# Changes to a minibinder for CTD kinase subunit gamma

The target is the CID domain of CTD kinase subunit gamma from Schizosaccharomyces pombe.

Target sequence: DPFEGRMTFLQLLGKLNASQFSQIKPAQFAIKHLDLEEDLYSCIWEELESGSFNTRVNIMYFVDTLCEMCLKNGLTGGYLNMISRDICKLVQNVAPIGAAGAANAPEVRKVLQSLHEKKVIDDNQYKDAMATVEAHE

Starting binder sequence: QDLKDLIRNYDFLVIEDEERGLDIFIFYPKEEGLENMHLFIANEDGEVLDEGSNKEEGRKVLEEFGLDADKVYKIVEKAIEEGNSFTVDLQEQ

In silico complex, binder last:
């Protein structure tokens, strides 16, 4: 049931924090329910857009872990494509212009480096996303 | 212990214990079985409360939290047999 899937996933996302262990269960849920990929991806954006700046950086950490687990499971499309497509928009939302957003910039740079190392984002996407972070400085 | 390295290099299973409010994370080598496993007990916020670096240490940790280590290890062995890597509920096993 897509509605129950979205409700469950939003509850899991609401428990995200800086601990990497908080990222595993929501990532497993997302991978378990590949038939709901677009709905669950929209939940990531819902939580990001409604959240505090601390919540937004925790979502960014979760994105990194989700990508790691997708790659481990041989899932080369779906979430990976949507995340790479939207990477600059993610950066703009997690580290927007202003003092509060600028506090997230170092962590966003770390996640971008990780995603680039994993080849989730290519050289051009990485360059564009890093320029977006630097524009907020 | 770098969790990214564990995720990348080990298979793992998460066992939820809703009654105690705990998650049991068990990472094990892909081809070596449970003797060289890593076990973490965390609360619902992902805060690690204790850990064990092998099967015997894991048993002691599980028992300190009032958990049945034999039951937990049977769940993991079943997951390995079935190729299941997704979260399971302790109470439904």

All structures and binding effects described here are computed rather than measured.

## 1. F86D

The change F86D is predicted to be affinity-neutral, so the starting design remains the current lead. In a binder loop, Phe86 rests against target Ile31 and Lys32. Aspartate gives up Ile31 but forms a salt bridge with Lys32, and this charge pairing may offset the lost nonpolar contact.

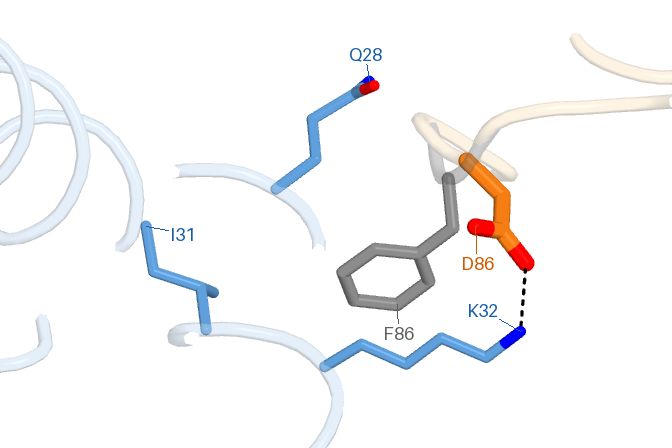
F86D near target Gln28, Ile31 and Lys32, with the old side chain gray, the new one orange and target residues blue. These views use one predicted model apiece and draw its polar contacts as dashes; a bond that most other predictions lack is treated as absent in the text.

## 2. L6W, R8H, Y10E and E44Q

Following L6W, R8H, Y10E and E44Q, the binder is predicted to bind more weakly, and the variant is dropped. In the binder's first helix, Arg8 forms a salt bridge with target Glu68, which histidine replaces with a hydrogen bond. Binder position 10 keeps its backbone hydrogen bond to target Lys72, while positions 6 and 44 stay peripheral. The lost charge pair may contribute, but no change is tested alone.

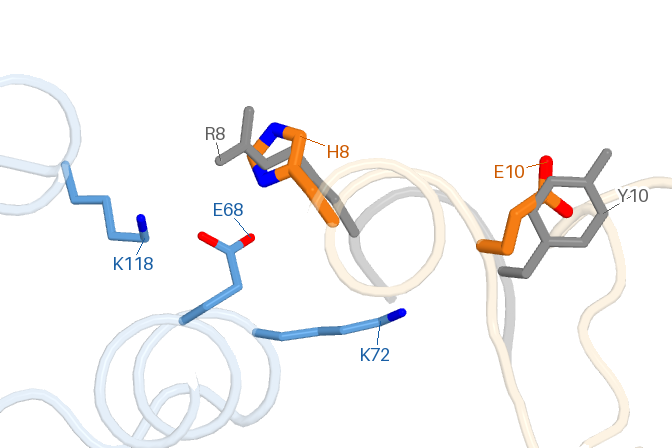
R8H and Y10E with target Glu68, Lys72 and Lys118.

## 3. F12K

After F12K, the binder is expected to hold the target about as tightly as the current lead, which stands. Phe12, on the binder's first strand, touches target Ile24, Gln28 and Met69; lysine retains only Met69. Binder Ile7 gains contact with target Gln20, Glu68 and Met69, perhaps compensating for the missing ring.

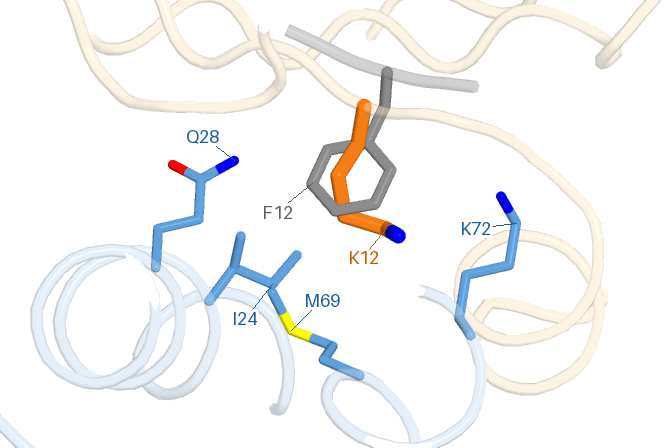
F12K with target Ile24, Gln28, Met69 and Lys72.

## 4. L3V, D5E, I7L and L67I

Together, L3V, D5E, I7L and L67I are predicted to be slightly affinity-reducing and are not kept. In the binder's first helix, the shorter Val3 reaches target Gln20 and Phe21 but no longer Ile24, while Leu7 preserves the isoleucine's contacts. Binder positions 5 and 67 have no lasting partners. Elsewhere, binder Lys4 loses its salt bridge to target Asp64, so several small losses may add up.

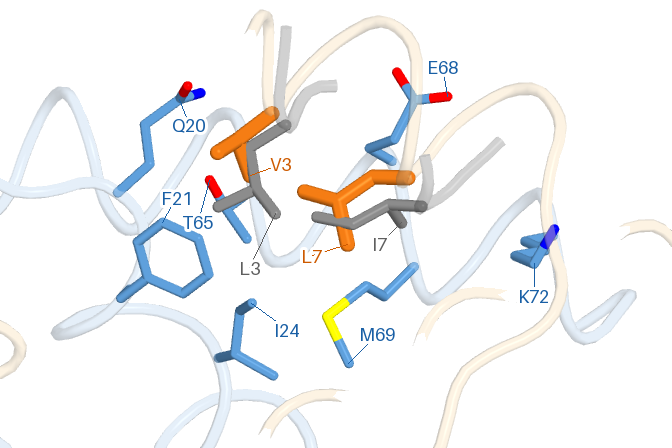
I7L and L3V with target residues including Gln20, Phe21, Ile24 and Lys72.

## 5. G46A

Following G46A, the binder is predicted to bind more strongly, and this variant becomes the current lead. Gly46, in a binder loop, makes a backbone hydrogen bond to target Ser19. Alanine keeps that bond and sets its methyl group against target Phe21 and Ser22. The gain probably comes from filling a small space without disturbing the backbone interaction.

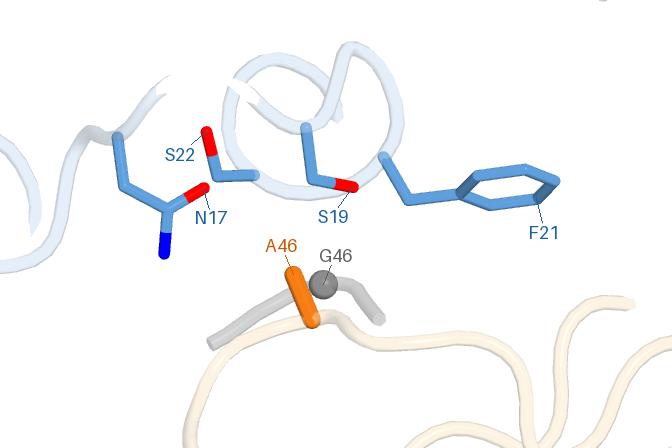
G46A with target Asn17, Ser19, Phe21 and Ser22.

## 6. S85H

After S85H, the modelled hold on the target is about as tight as that of the current lead, which keeps its serine. This binder loop position bonds to target Gln28 through the backbone with either residue, which may explain why the side chain matters little.

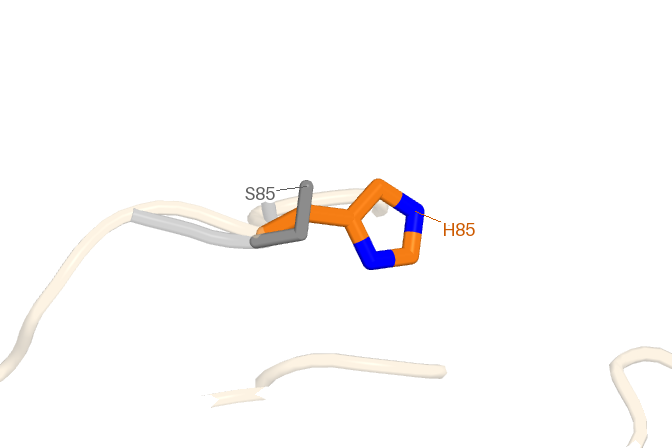
S85H, with no target residue close enough to be drawn.

## 7. R8Q and F86T

The pair R8Q and F86T is computed to be affinity-neutral and is not adopted. Binder Gln8 still lies against target Glu68, with a hydrogen bond replacing the salt bridge. Binder Thr86 gives up target Lys32 and makes a backbone hydrogen bond to target Gln28. A neutral polar partner for Glu68 thus appears adequate in this setting.

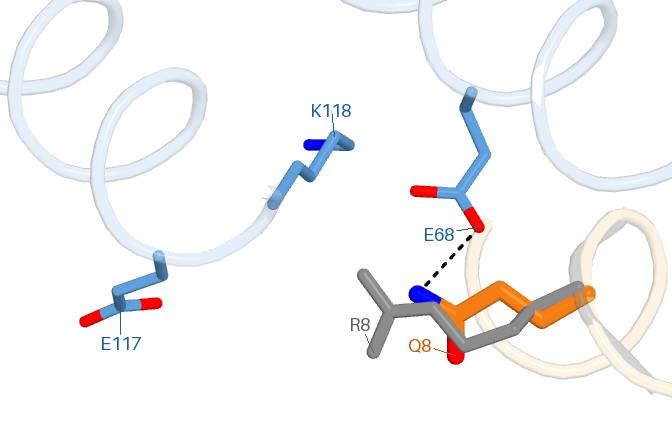
R8Q with target Glu68, Glu117 and Lys118.

## 8. L3S, V14R, A46Q and F86Y

Following L3S, V14R, A46Q and F86Y, predicted binding is far weaker, and the variant is discarded. Binder Ser3 loses the leucine's nonpolar contacts with target Phe21 and Ile24. Binder Gln46 touches target Ser22 but loses both Phe21 and the bond to Ser19. On the binder's first strand, Arg14 gains a hydrogen bond to target Gln28 while bringing positive charge close to target Lys25, and binder Tyr86 lets go of target Lys32. Poorer coverage of Phe21 and charge repulsion are plausible causes, though their shares cannot be separated.

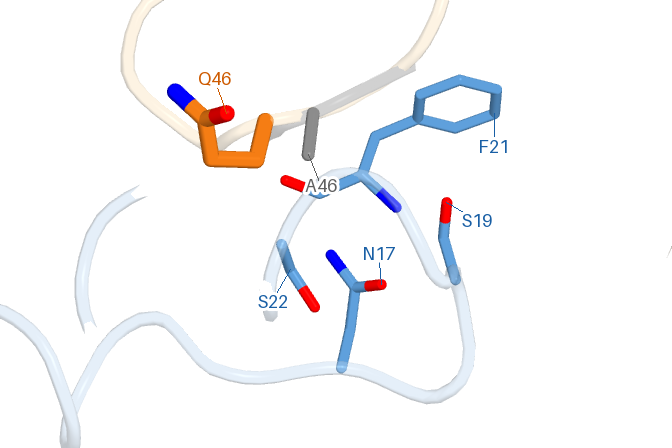
A46Q with target Asn17, Ser19, Phe21 and Ser22.

## 9. V14Y

After V14Y, the binder is expected to hold the target more loosely than the current lead does, so valine stays. Tyrosine keeps the valine's contact with target Lys25 and also reaches Gln28. Among the surrounding shifts, however, binder Ile7, Phe12 and Asp23 lose close packing with target Ile24, Gln28 and Lys25, respectively. The large ring may gain its contact at its neighbors' expense.

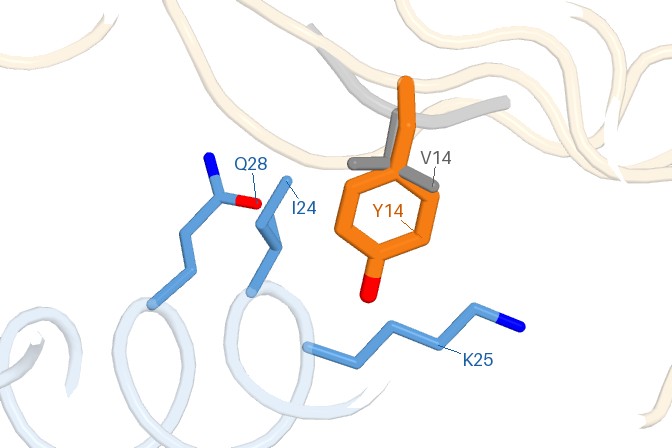
V14Y with target Ile24, Lys25 and Gln28.

## 10. K4Y, I7L, A46N and F86I

The combination of K4Y, I7L, A46N and F86I is predicted to be affinity-reducing and is set aside. Binder Tyr4 trades the salt bridge to target Asp64 for hydrogen bonds to Asp64 and Thr65, lying across both and Glu68. Binder Asn46 preserves the alanine's contacts, but Leu7 loses target Ile24 and Ile86 loses target Lys32. These losses may outweigh the tyrosine's additions, although the contacts single out no cause.

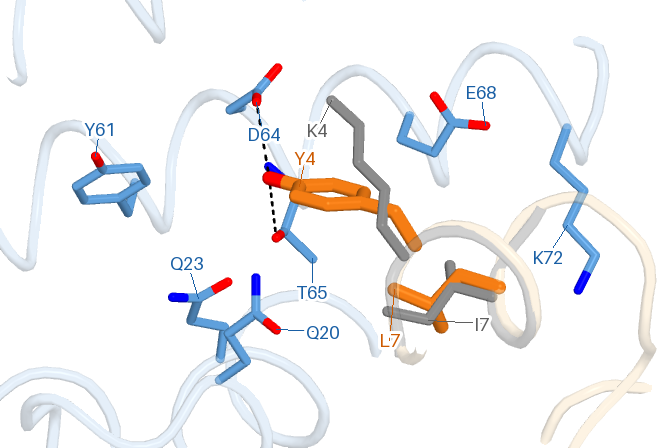
K4Y and I7L with target residues including Asp64, Thr65, Glu68 and Lys72.

## 11. E16G and F40I

Following E16G and F40I, the binder is predicted to bind more weakly, and neither change is kept. Glycine removes the salt bridge between binder Glu16 and target Lys25, and is generally a poor residue for a strand. On the binder's third strand, Ile40 still touches target Phe21 but offers no aromatic ring. Either change could account for the decline.

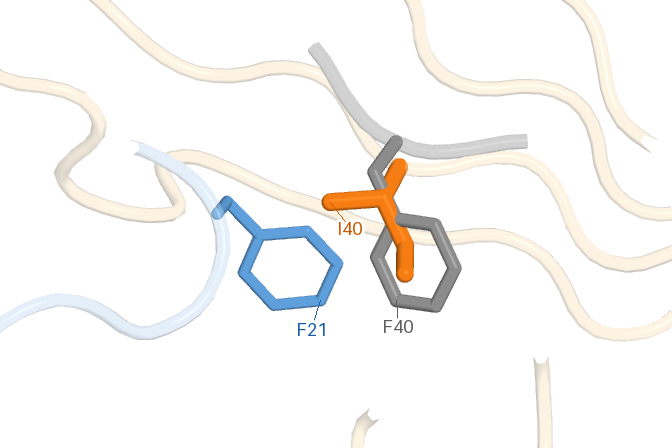
F40I with target Phe21.

## 12. F12V and V14T

After F12V and V14T, the binder is predicted to hold on slightly more tightly than the current lead, and replaces it. Binder Val12 keeps target Ile24, gives up the ring's contacts with Gln28 and Met69, and makes a backbone hydrogen bond to Gln28. Binder Thr14, similar in shape to valine, stays against target Lys25 and adds its own hydrogen bond to Gln28. Compact residues that satisfy this target amide may explain the small gain, which belongs to the pair.

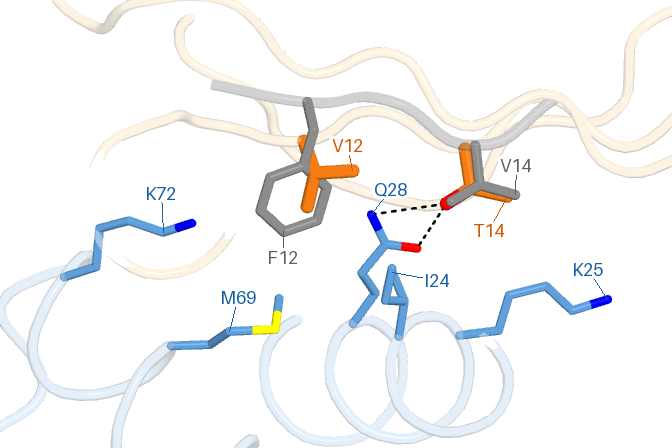
F12V and V14T with target Ile24, Lys25, Gln28, Met69 and Lys72.

## 13. K4M and D5E

The changes K4M and D5E are computed to be affinity-neutral and are not carried forward. In the current lead, binder Lys4 only grazes target Gln20 and Asp64, whereas methionine lies along Asp64, Thr65 and Glu68. Binder position 5 remains without a stable partner. The contacts do not explain why the closer fit brings no benefit.

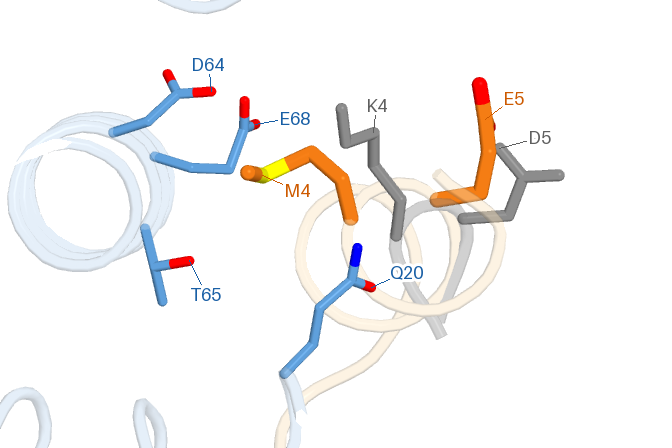
K4M and D5E with target Gln20, Asp64, Thr65 and Glu68.

## 14. F25V and F86N

Following F25V and F86N, predicted binding is about as strong as before, and the current lead stands. On the binder's second strand, Val25 keeps target Phe21 but loses Ile24. Binder Asn86 exchanges target Ile31 for contact and hydrogen bonding with Gln28. Binder Ile7 regains target Ile24, possibly covering for the removed Phe25 ring.

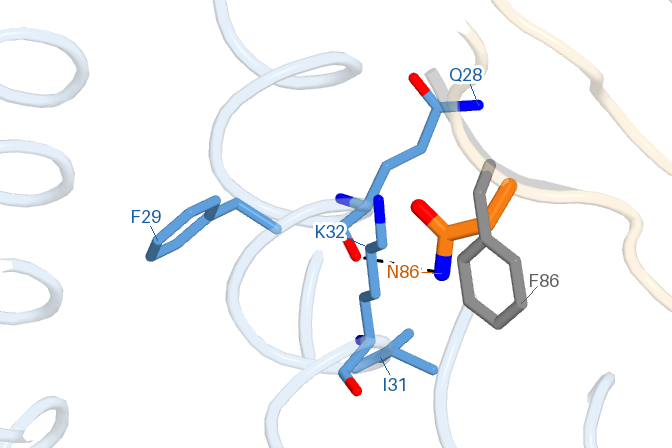
F86N with target Gln28, Phe29, Ile31 and Lys32.

## 15. A46T

After A46T, the binder is expected to hold on about as tightly as the current lead, which retains alanine. Threonine still meets target Phe21 and Ser22, and a hydrogen bond to target Asn17 replaces the backbone bond to Ser19. The site seems to accept a slightly larger residue without rewarding it.

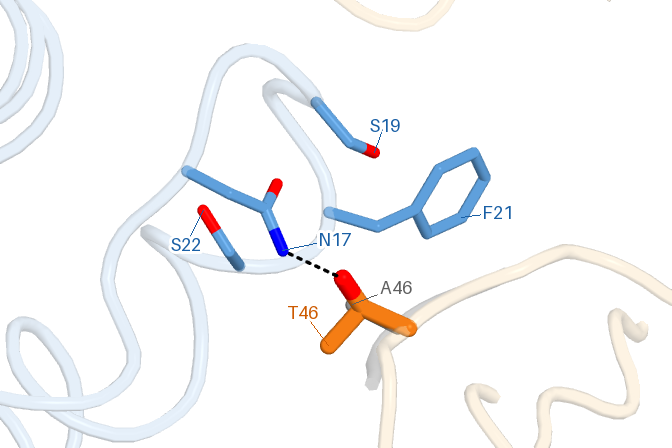
A46T with target Asn17, Ser19, Phe21 and Ser22.

## 16. L3V, K4M, G21K and S85I

Together, L3V, K4M, G21K and S85I are predicted to be slightly affinity-enhancing, and all pass into the current lead. Binder Val3 adds target Ile24 to the leucine's contacts with Gln20 and Phe21, and binder Met4 again lies along target Asp64, Thr65 and Glu68. Binder Lys21 and Ile85 make no persistent contact, while binder Phe27 now reaches target Phe21. Better nonpolar coverage may be responsible, but L3V and K4M each appear in earlier variants that bring no gain, so neither can take the credit.

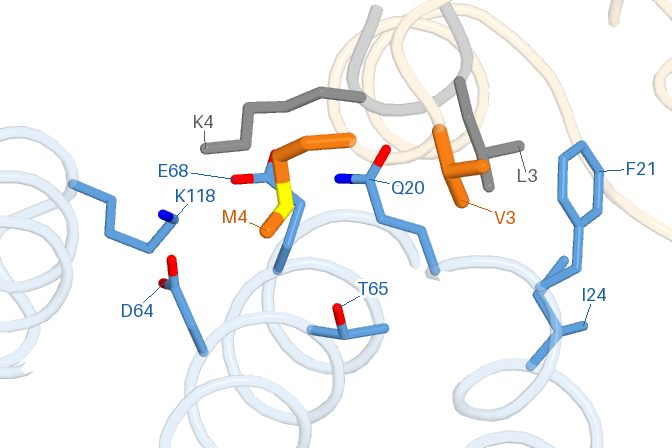
K4M and L3V with target residues including Phe21, Ile24, Asp64, Thr65 and Glu68.

## 17. T14V, A46G, V48E and E92N

Following T14V, A46G, V48E and E92N, the binder is predicted to bind more weakly, and the variant is dropped. Binder Val14 lacks the threonine's hydrogen bond to target Gln28, and Gly46 loses target Phe21 and Ser22. Binder Val48 also rests on Phe21, which the charged glutamate only brushes; binder position 92 stays out of contact. Uncovering Phe21 probably contributes, consistent with the effect of G46A alone.

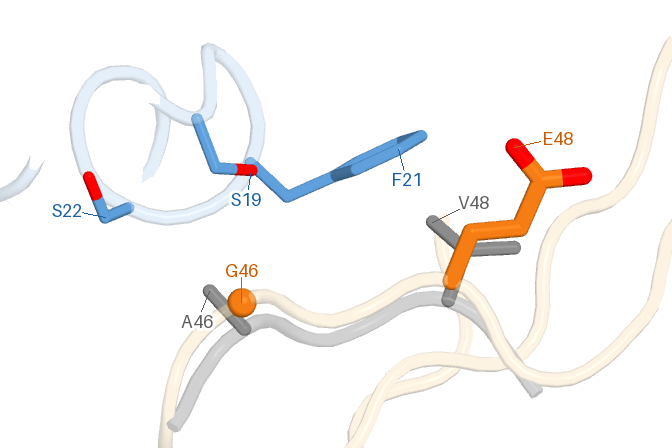
A46G and V48E with target Ser19, Phe21 and Ser22.

## 18. F86H

After F86H, the modelled hold is about as tight as the current lead's, and phenylalanine stays. Histidine preserves the backbone hydrogen bond to target Gln28 but no longer nestles against Gln28, Ile31 and Lys32. Neighboring binder Ile85 picks up target Gln28 and Asn73, suggesting that this loop can redistribute its contacts.

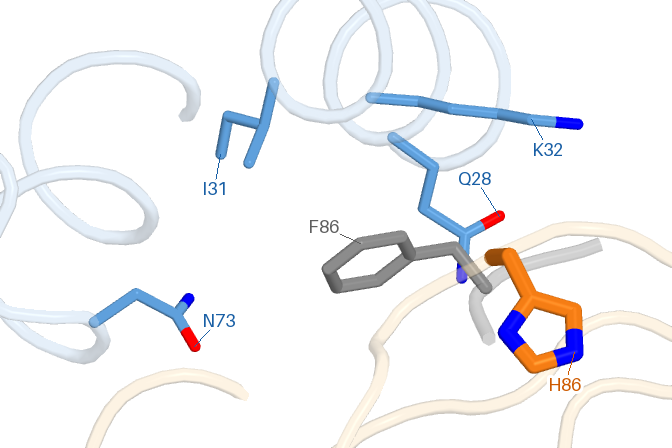
F86H with target Gln28, Ile31, Lys32 and Asn73.

## 19. L67I

The change L67I is predicted to be affinity-neutral and is not retained. Neither residue at this binder loop position stays in contact with the target, which probably explains why the conservative exchange has little effect.

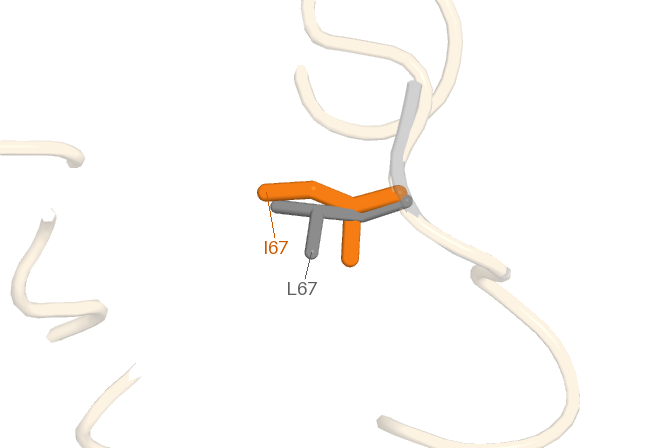
L67I, with no target residue close enough to be drawn.

## The final design and what the target favors

The best design overall is variant 16, which carries L3V, K4M, F12V, V14T, G21K, G46A and S85I. It is predicted to bind far more strongly than the starting design, and its interface is modelled with confidence.

Final binder sequence: QDVMDLIRNYDVLTIEDEERKLDIFIFYPKEEGLENMHLFIANEDAEVLDEGSNKEEGRKVLEEFGLDADKVYKIVEKAIEEGNIFTVDLQEQ

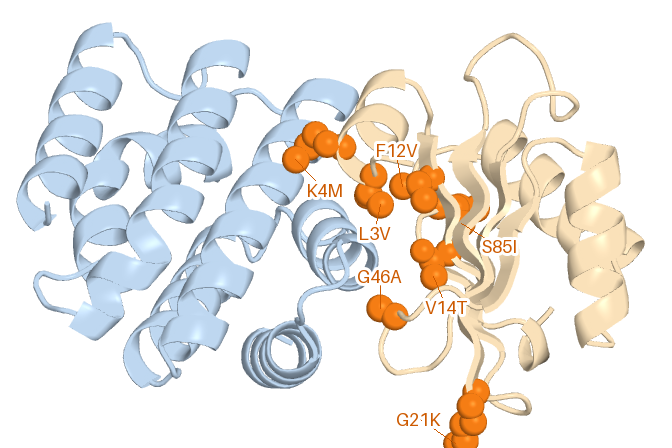
The whole final complex, with the target pale blue, the binder pale orange and side chains that differ from the start as orange spheres.

The predictions favor a nonpolar cover over target Phe21 and Ile24, supplied by binder Val3, Val12, Phe25, Phe27, Phe40, Ala46 and Val48. The clearest preference is for a small side chain at binder position 46, where alanine improves on glycine and threonine does about as well as alanine.

Beside this patch, they favor complementary polar groups. Acidic binder Glu16 and Asp23 pair with target Lys25, while compact Val12 and Thr14 join Thr87 in hydrogen bonding to target Gln28. On the binder's first helix, Met4 and Ile7 lie against the target surface around Glu68, which accepts arginine or glutamine at binder position 8. Binder positions 85 and 86 tolerate varied chemistry.

The predictions argue against glycine at binder position 46 and a bulky ring at 14. With less certainty, because these changes occur only in combination, they also disfavor positive charge near target Lys25, polar residues at binder positions 3 and 48, a long side chain at 46, and removing binder Glu16 together with the Phe40 ring.